The starting design is a 63-residue minibinder that sits against a helical face of the HTH-type transcriptional repressor ComR from Planctomycetales.

Target sequence: MTRGRPREFDEKKALEAALEVFWRKGYEGASCDELLSAMGLNAGSMYAAFGDKQALYDKAFELYCETVFSKGAAALDGPGTPLENVKAMIQGISDHMSSPECKGCFVGNTLIEFGAENKEIAEMARRVMKHFQTALEQKLKAAQESGELSENVAPTEMALFLVNMAQGLNVMARANAGKEAIQSITQTALAML

Starting binder: ELRVKFFGAEFDRSELRKLRRALNSGDYSEAAVNGLTPDPLFVRLLFRHAEKNGVDVSEFDDV

The two are predicted to dock like this:
């Protein structure tokens, strides 16, 4: 029996701590000493469980996608109409970005830090964002088919714009633009729908 | 009939089997999600999501 062993539980807790450091500091800003301290591990134990710093980052990225990013995307599959669900997702992103303890979007932060490099983690971040863009596009098309969304809106272009706007909110949140600025941007985007 | 919703798409058993085979083989060339070729992370997240929502994912272990 390998499921639910104490080793696996300790690893998830340590990985959650590593994610917190990477999320606030980025890859380069997170020192090995800071990571080890947050995880409650020595270097040997960290390496044995997770590999090097890059391998640890990649696992933290996957944890973020599973526990935070995927929850945000779940709004698209909610009980409302297609357009209502798109608006709910946008509002949820806005609420997250305006919260007092906001660290931004780890997927977006990863793409900014690694996007100029030919690294697997940057490609994974691009693909996650593309999945979001495509899901938005499909919901906007469904909203048009039902008559909820104007035929004047171009679903492909609007989906791209909304992904861009969400990453712009990430930048504004990290720049401490404040709740009112973030809400104003959000309302402008919602008015286009 | 099994329906799993994830990233705005729905997946039946046949689609889940296909995605599991892609994950196991590393060959995603014949798989599509909303017109996109999926990736190992997406498929892992999909199956974890399905399991959290009560799907017995062990039925896909032998694809």
């Amino acid at each position: 029996m390998t499921r639910g062993r104490p080793r696996e539980f300790d690893e998830k807790k340590a990985l959650e701590a590593a994610l917190e450091v990477f999320w606030r500091k980025g890859y380069e800003g997170a020192s090995c000493d800071e990571l080890l301290s947050a995880m409650g591990l020595n270097a040997g134990s960290m390496y044995a469980a997770f590999g090097d710093k890059q391998a640890l980052y990649d696992k933290a990225f996957e944890l973020y996608c599973e526990t935070v990013f995927s929850k945000g995307a779940a709004a698209l599959d909610g009980p409302g109409t297609p357009l209502e669900n798109v608006k709910a997702m946008i509002q949820g992103i806005s609420d997250h970005m305006s919260s007092p303890e906001c660290k931004g979007c780890f997927v977006g932060n990863t793409l900014i830090e690694f996007g100029a490099e030919n690294k697997e983690i940057a490609e994974m971040a691009r693909r996650v964002m593309k999945h979001f863009q495509t899901a938005l596009e499909q919901k906007l098309k469904a909203a048009q088919e039902s008559g909820e969304l104007s035929e004047n809106v171009a679903p492909t272009e609007m989906a791209l714009f909304l992904v861009n706007m969400a990453q712009g909110l990430n930048v504004m949140a990290r720049a401490n633009a404040g709740k009112e600025a973030i809400q104003s941007i959000t309302q402008t985007a919602l008015a286009m729908l | 009939e099994l329906r799993v919703k994830f990233f705005g798409a729905e997946f039946d058993r046949s689609e889940l089997r296909k995605l599991r085979r892609a994950l196991n083989s590393g060959d995603y060339s014949e798989a599509a999600v909303n017109g996109l070729t999926p990736d190992p992370l997406f498929v892992r997240l999909l199956f974890r999501h399905a399991e959290k929502n009560g799907v017995d994912v062990s039925e896909f272990d032998d694809v």

The binder's second helix lies along target Glu62, Cys65, Glu66 and Met124. One binder loop reaches target Phe69 and Asp77, and another runs past Arg127, His131 and Thr134. All structures and outcomes here are model predictions, untested by experiment. Each mutant is built on and compared with the reference, the best design so far.

Problem: Binder Leu41, in the second helix, rests against target Glu62 and Met124. What does Leu41→Ser do?

Solution: It is expected to reduce affinity, and the mutant cannot be placed reliably on the target. Serine is probably too small and polar to cover Met124 as leucine does. The reference stays.

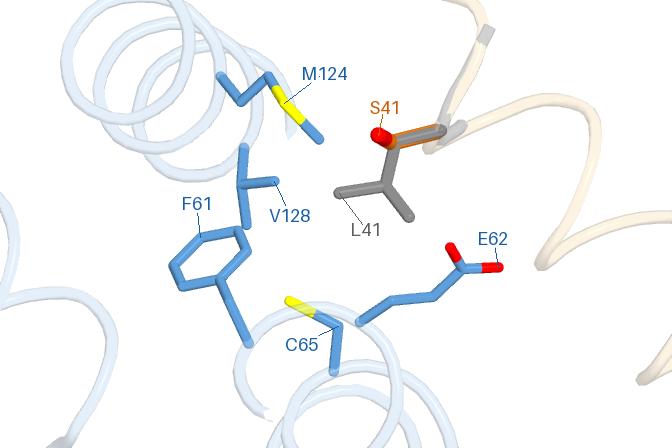
Leu41→Ser overlaid on the earlier pose near target Glu62 and Met124, with the old side chain gray, the new one orange and target residues blue. Each close-up shows one of several predicted models, with close polar atoms joined by dashes; the text goes by what most predictions agree on, which may be fewer bonds.

Problem: Binder Thr37, in a loop, has no lasting target contact. How does Thr37→Asp fare?

Solution: This mutation is expected to enhance affinity, and the mutant becomes the reference. Asp37 only grazes target Arg127 and His131. Attraction to the positive arginine may help, though such light contact leaves the cause uncertain.

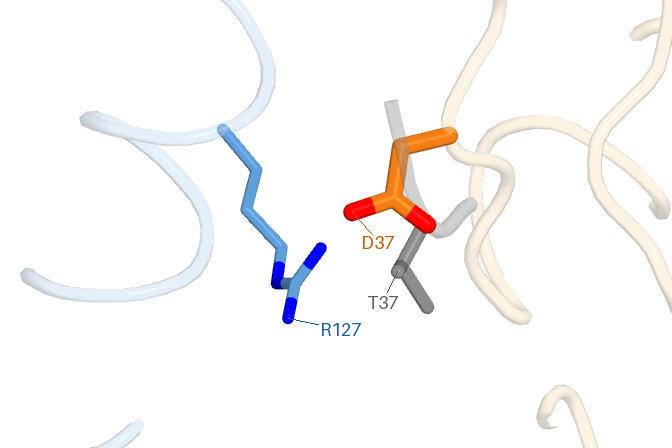
Thr37→Asp beside target Arg127.

Problem: Binder Gly35 brushes target Thr134 and Gln138, while binder His49 brushes Ala73. What follows from Gly35→Pro with His49→Gln?

Solution: Affinity is expected to stay about level, so neither is kept. Pro35 settles against Thr134 and Gln138, Gln49 skims Ser70, and binder Phe7 gains contact with Ala73. However, binder Leu45 leaves Cys65 and binder Lys52 loses its salt bridge to Glu66, so gains and losses may cancel.

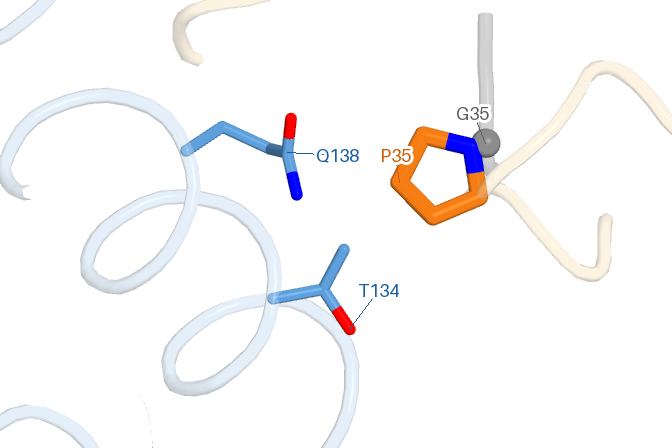
Gly35→Pro beside target Thr134 and Gln138.

Problem: Binder Phe7 sits among target Phe69, Gly72, Leu76, His131, Phe132 and Ala135, its backbone hydrogen-bonded to Asp77. What happens with Phe7→Glu?

Solution: Affinity is expected to fall sharply, and no dependable pose emerges. Glutamate likely fails to replace the ring's packing while bringing a charge into a largely nonpolar site near acidic Asp77. Phe7 stays.

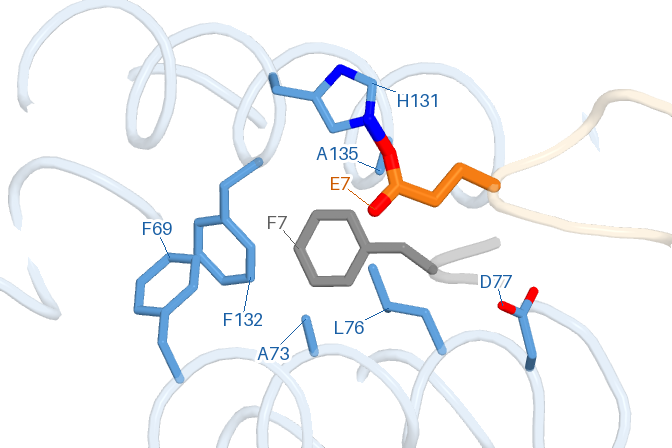
Phe7→Glu with target Phe69, Leu76, Asp77, His131 and Phe132.

Problem: Binder Ala32 makes no stable target contact, and Gly35 lightly meets target Thr134 and Gln138. What do Ala32→Asn and Gly35→His do together?

Solution: The pair is expected to enhance affinity, and both enter the reference. His35 lies against Gln138, while Asn32 stays clear of the target. The added contact may help, but proline also reached Gln138 in a mutant with no net gain, and neither new mutation is tried alone.

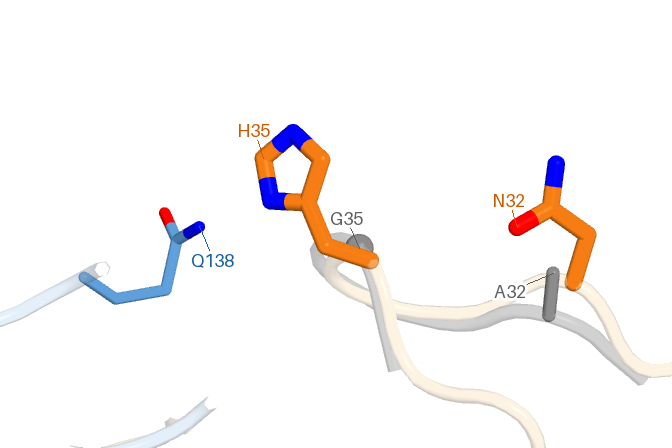
Gly35→His and Ala32→Asn, with target Gln138.

Problem: Binder Phe7 still occupies the site lined by target Phe69, Leu76, His131 and Phe132. What is the effect of Phe7→Trp?

Solution: It is expected to enhance affinity greatly, and this mutant becomes the reference. Trp7 contacts target Cys65, Phe69, Ser70, Ala73, Val128 and His131, keeps the backbone bond to Asp77 and adds a hydrogen bond to Ser70. Binder Leu41 trades Cys65 for Phe61, and binder Phe6 leaves Phe69 and Ala73. Unlike glutamate, tryptophan preserves an aromatic surface, and its larger ring system, with an NH able to donate a hydrogen bond, probably fits this groove better than phenylalanine.

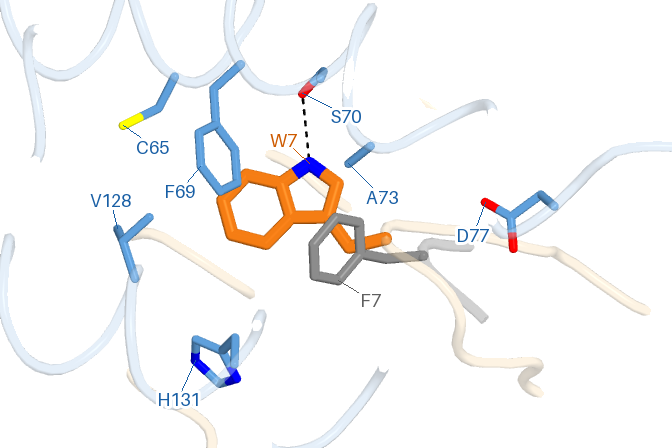
Phe7→Trp among target Cys65, Phe69, Ser70, Ala73, Asp77, Val128 and His131.

Problem: Binder Tyr28, in a loop, has no steady contact with the target. What comes of Tyr28→Phe?

Solution: Little change in affinity is expected, and the reference stands. Phe28 is also off the interface, so the lost hydroxyl apparently matters little.

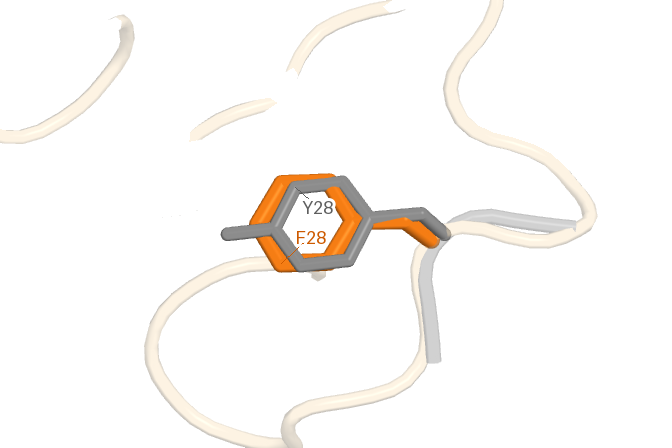
Tyr28→Phe, with no target residue close enough to show.

Problem: Binder Ser14 and Ser25, in the first helix, do not engage the target. How do Ser14→Ala and Ser25→Thr fare together?

Solution: They are expected to leave affinity much as it is, and are not retained. Neither new side chain reaches the target, which probably explains the result.

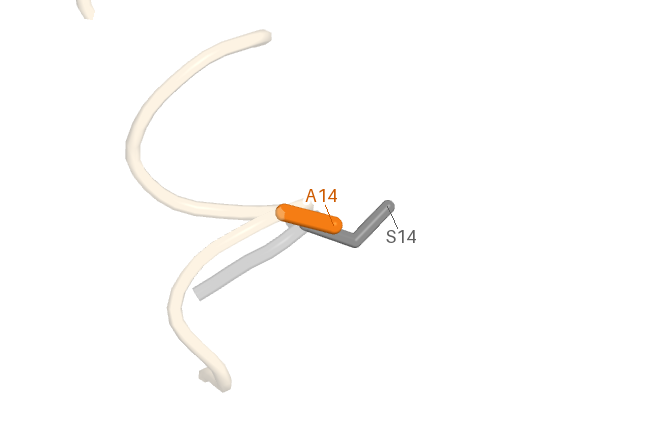
Ser14→Ala, with no target residue within range.

Problem: What does Ser25→Thr do alone, at that same noncontacting binder position?

Solution: Predicted affinity is essentially unchanged, so serine remains. Thr25 finds no partner on the target, and this result suggests that the preceding pair hid no opposing effects.

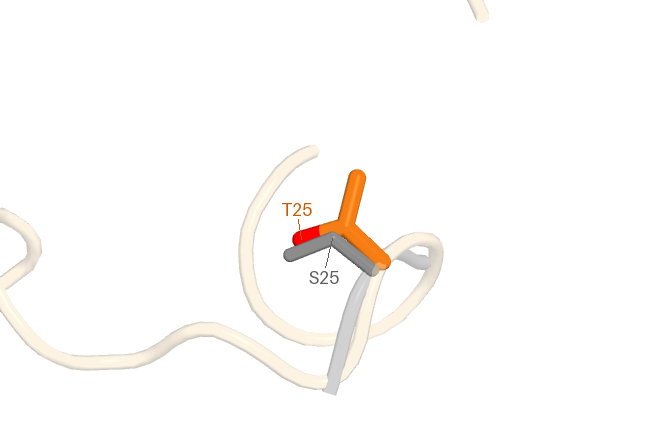
Ser25→Thr, with no target residue nearby.

Problem: Binder Phe42, in the second helix, leans on target His131. What happens with Phe42→Asn?

Solution: The mutation is expected to reduce affinity and is dropped. Asn42 has no lasting target contact, and binder Asp39 loses its hydrogen bond to His131. Binder Trp7 gains a backbone hydrogen bond to His131, binder Leu36 moves against that histidine, and Asp39 forms a salt bridge with target Arg127. These gains apparently cannot replace the aromatic ring.

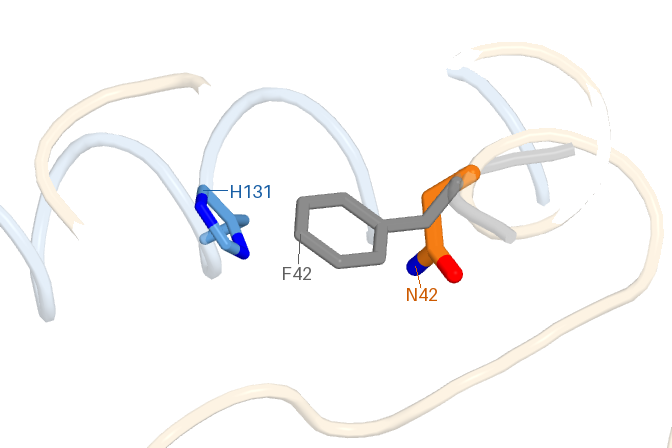
Phe42→Asn beside target His131.

Problem: Binder Asp39 lies against target Arg127 and hydrogen-bonds to His131, while binder Leu41 contacts Phe61, Glu62 and Met124. What follows from Asp39→Glu with Leu41→Lys?

Solution: A large reduction in affinity is expected, with no reliable placement, and neither is kept. Lysine puts a charge beside nonpolar Phe61 and Met124, a plausible cause given the serine result. The longer glutamate could also disrupt the His131 bond, and their effects cannot be separated.

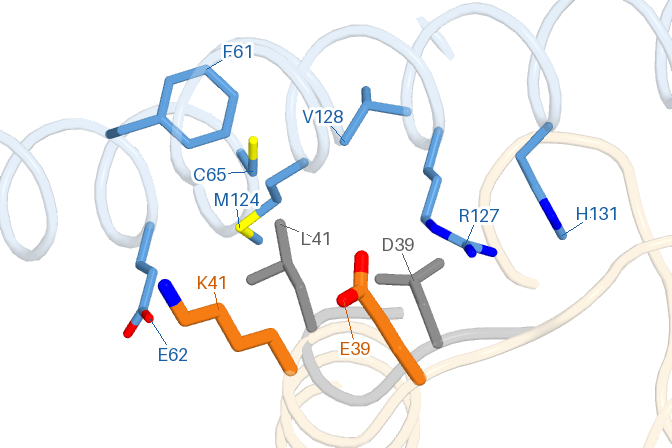
Leu41→Lys and Asp39→Glu with target Phe61, Glu62, Met124, Arg127 and His131.

Problem: Binder Asp37 just grazes target His131. What does Asp37→Glu do?

Solution: Affinity is expected to hold steady, and Asp37 stays. Glu37 makes the same glancing contact. The two acids perform alike, which hints that charge matters more than length here.

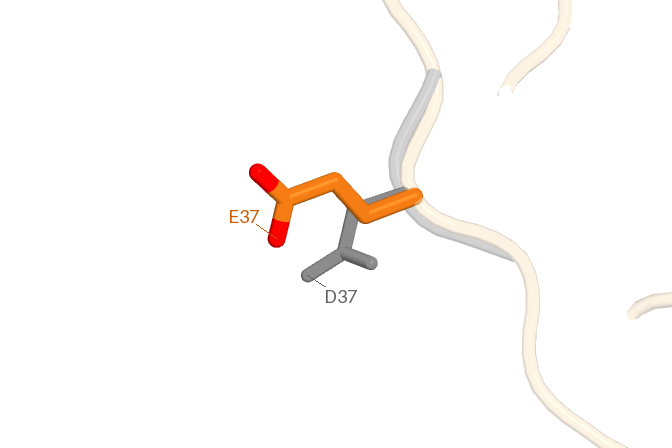
Asp37→Glu, with no target residue close enough to draw.

Problem: Binder Lys5, on the first strand, rests against target Asp77. How does Lys5→His fare?

Solution: No appreciable shift in affinity is expected, so the reference stands. His5 also rests against Asp77, suggesting that this contact does not need a full positive charge.

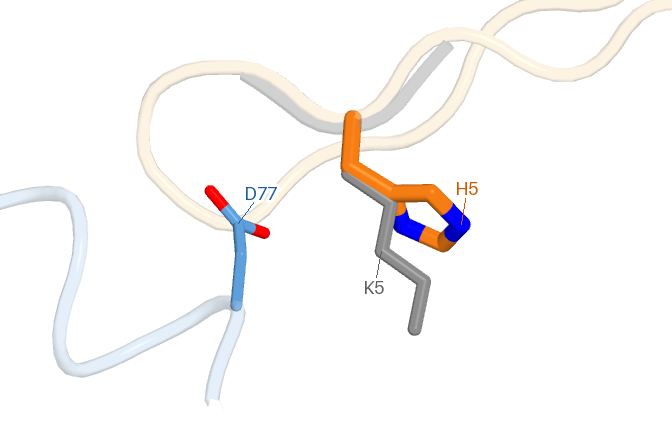
Lys5→His beside target Asp77.

Problem: Binder Asn24, in the first helix, has no persistent target contact. What is the effect of Asn24→Asp?

Solution: Expected affinity is about the same, and the mutation is not kept. Asp24 remains off the interface, where its charge probably has little influence on the target.

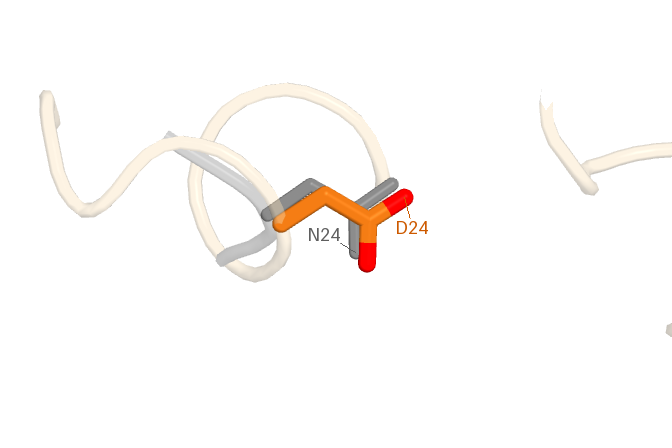
Asn24→Asp, with no target residue in view.

Problem: Binder Leu45, in the second helix, lies against target Cys65 and Glu66. What happens with Leu45→Arg?

Solution: It is expected to reduce affinity severely, and the mutant has no trustworthy pose. Although acidic residues are nearby, arginine's long, charged side chain is probably a poor substitute for compact nonpolar packing over Cys65. Leu45 stays.

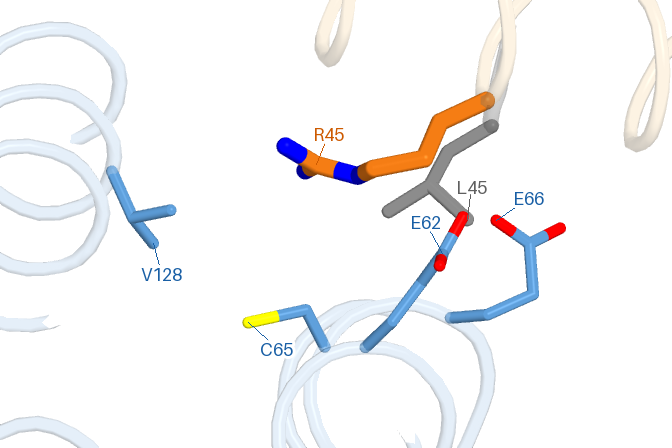
Leu45→Arg with target Glu62, Cys65, Glu66 and Val128.

The best design overall carries Phe7→Trp, Ala32→Asn, Gly35→His and Thr37→Asp. It is expected to bind far more strongly than the starting design, and its interface is modelled with confidence.

Final binder: ELRVKFWGAEFDRSELRKLRRALNSGDYSEANVNHLDPDPLFVRLLFRHAEKNGVDVSEFDDV

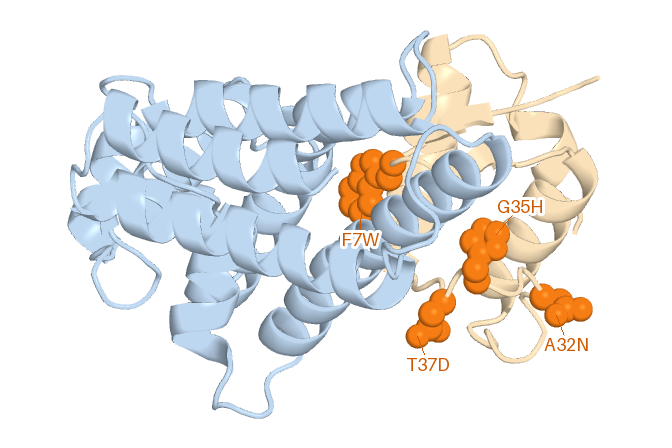
The final complex, with the target pale blue, the binder pale orange and side chains that differ from the start as orange spheres.

For this target, the predictions favor a nonpolar center with charged edges. Binder position 7 prefers a large aromatic side chain, with tryptophan the best tried, lying between target Phe69 and His131 and hydrogen-bonding to Ser70. Leucines suit binder positions 41 and 45, covering target Phe61, Met124 and Cys65, and phenylalanine suits position 42 against His131.

At the edges, the modelled binder uses Arg44, Arg48 and Lys52 for salt bridges to target Glu62 and Glu66, Asp39 to meet Arg127 and His131, and the backbone at positions 7 and 8 to bond with Asp77, though none of these contacts is probed in isolation. An acid is favored at binder position 37, and His35 is supported only together with Asn32. The substitutions tried at binder positions 5, 14, 24, 25 and 28 make little predicted difference. Above all, the predictions argue against charged or small polar replacements at binder positions 7, 41, 42 and 45, even where an opposite charge on the target lies close by.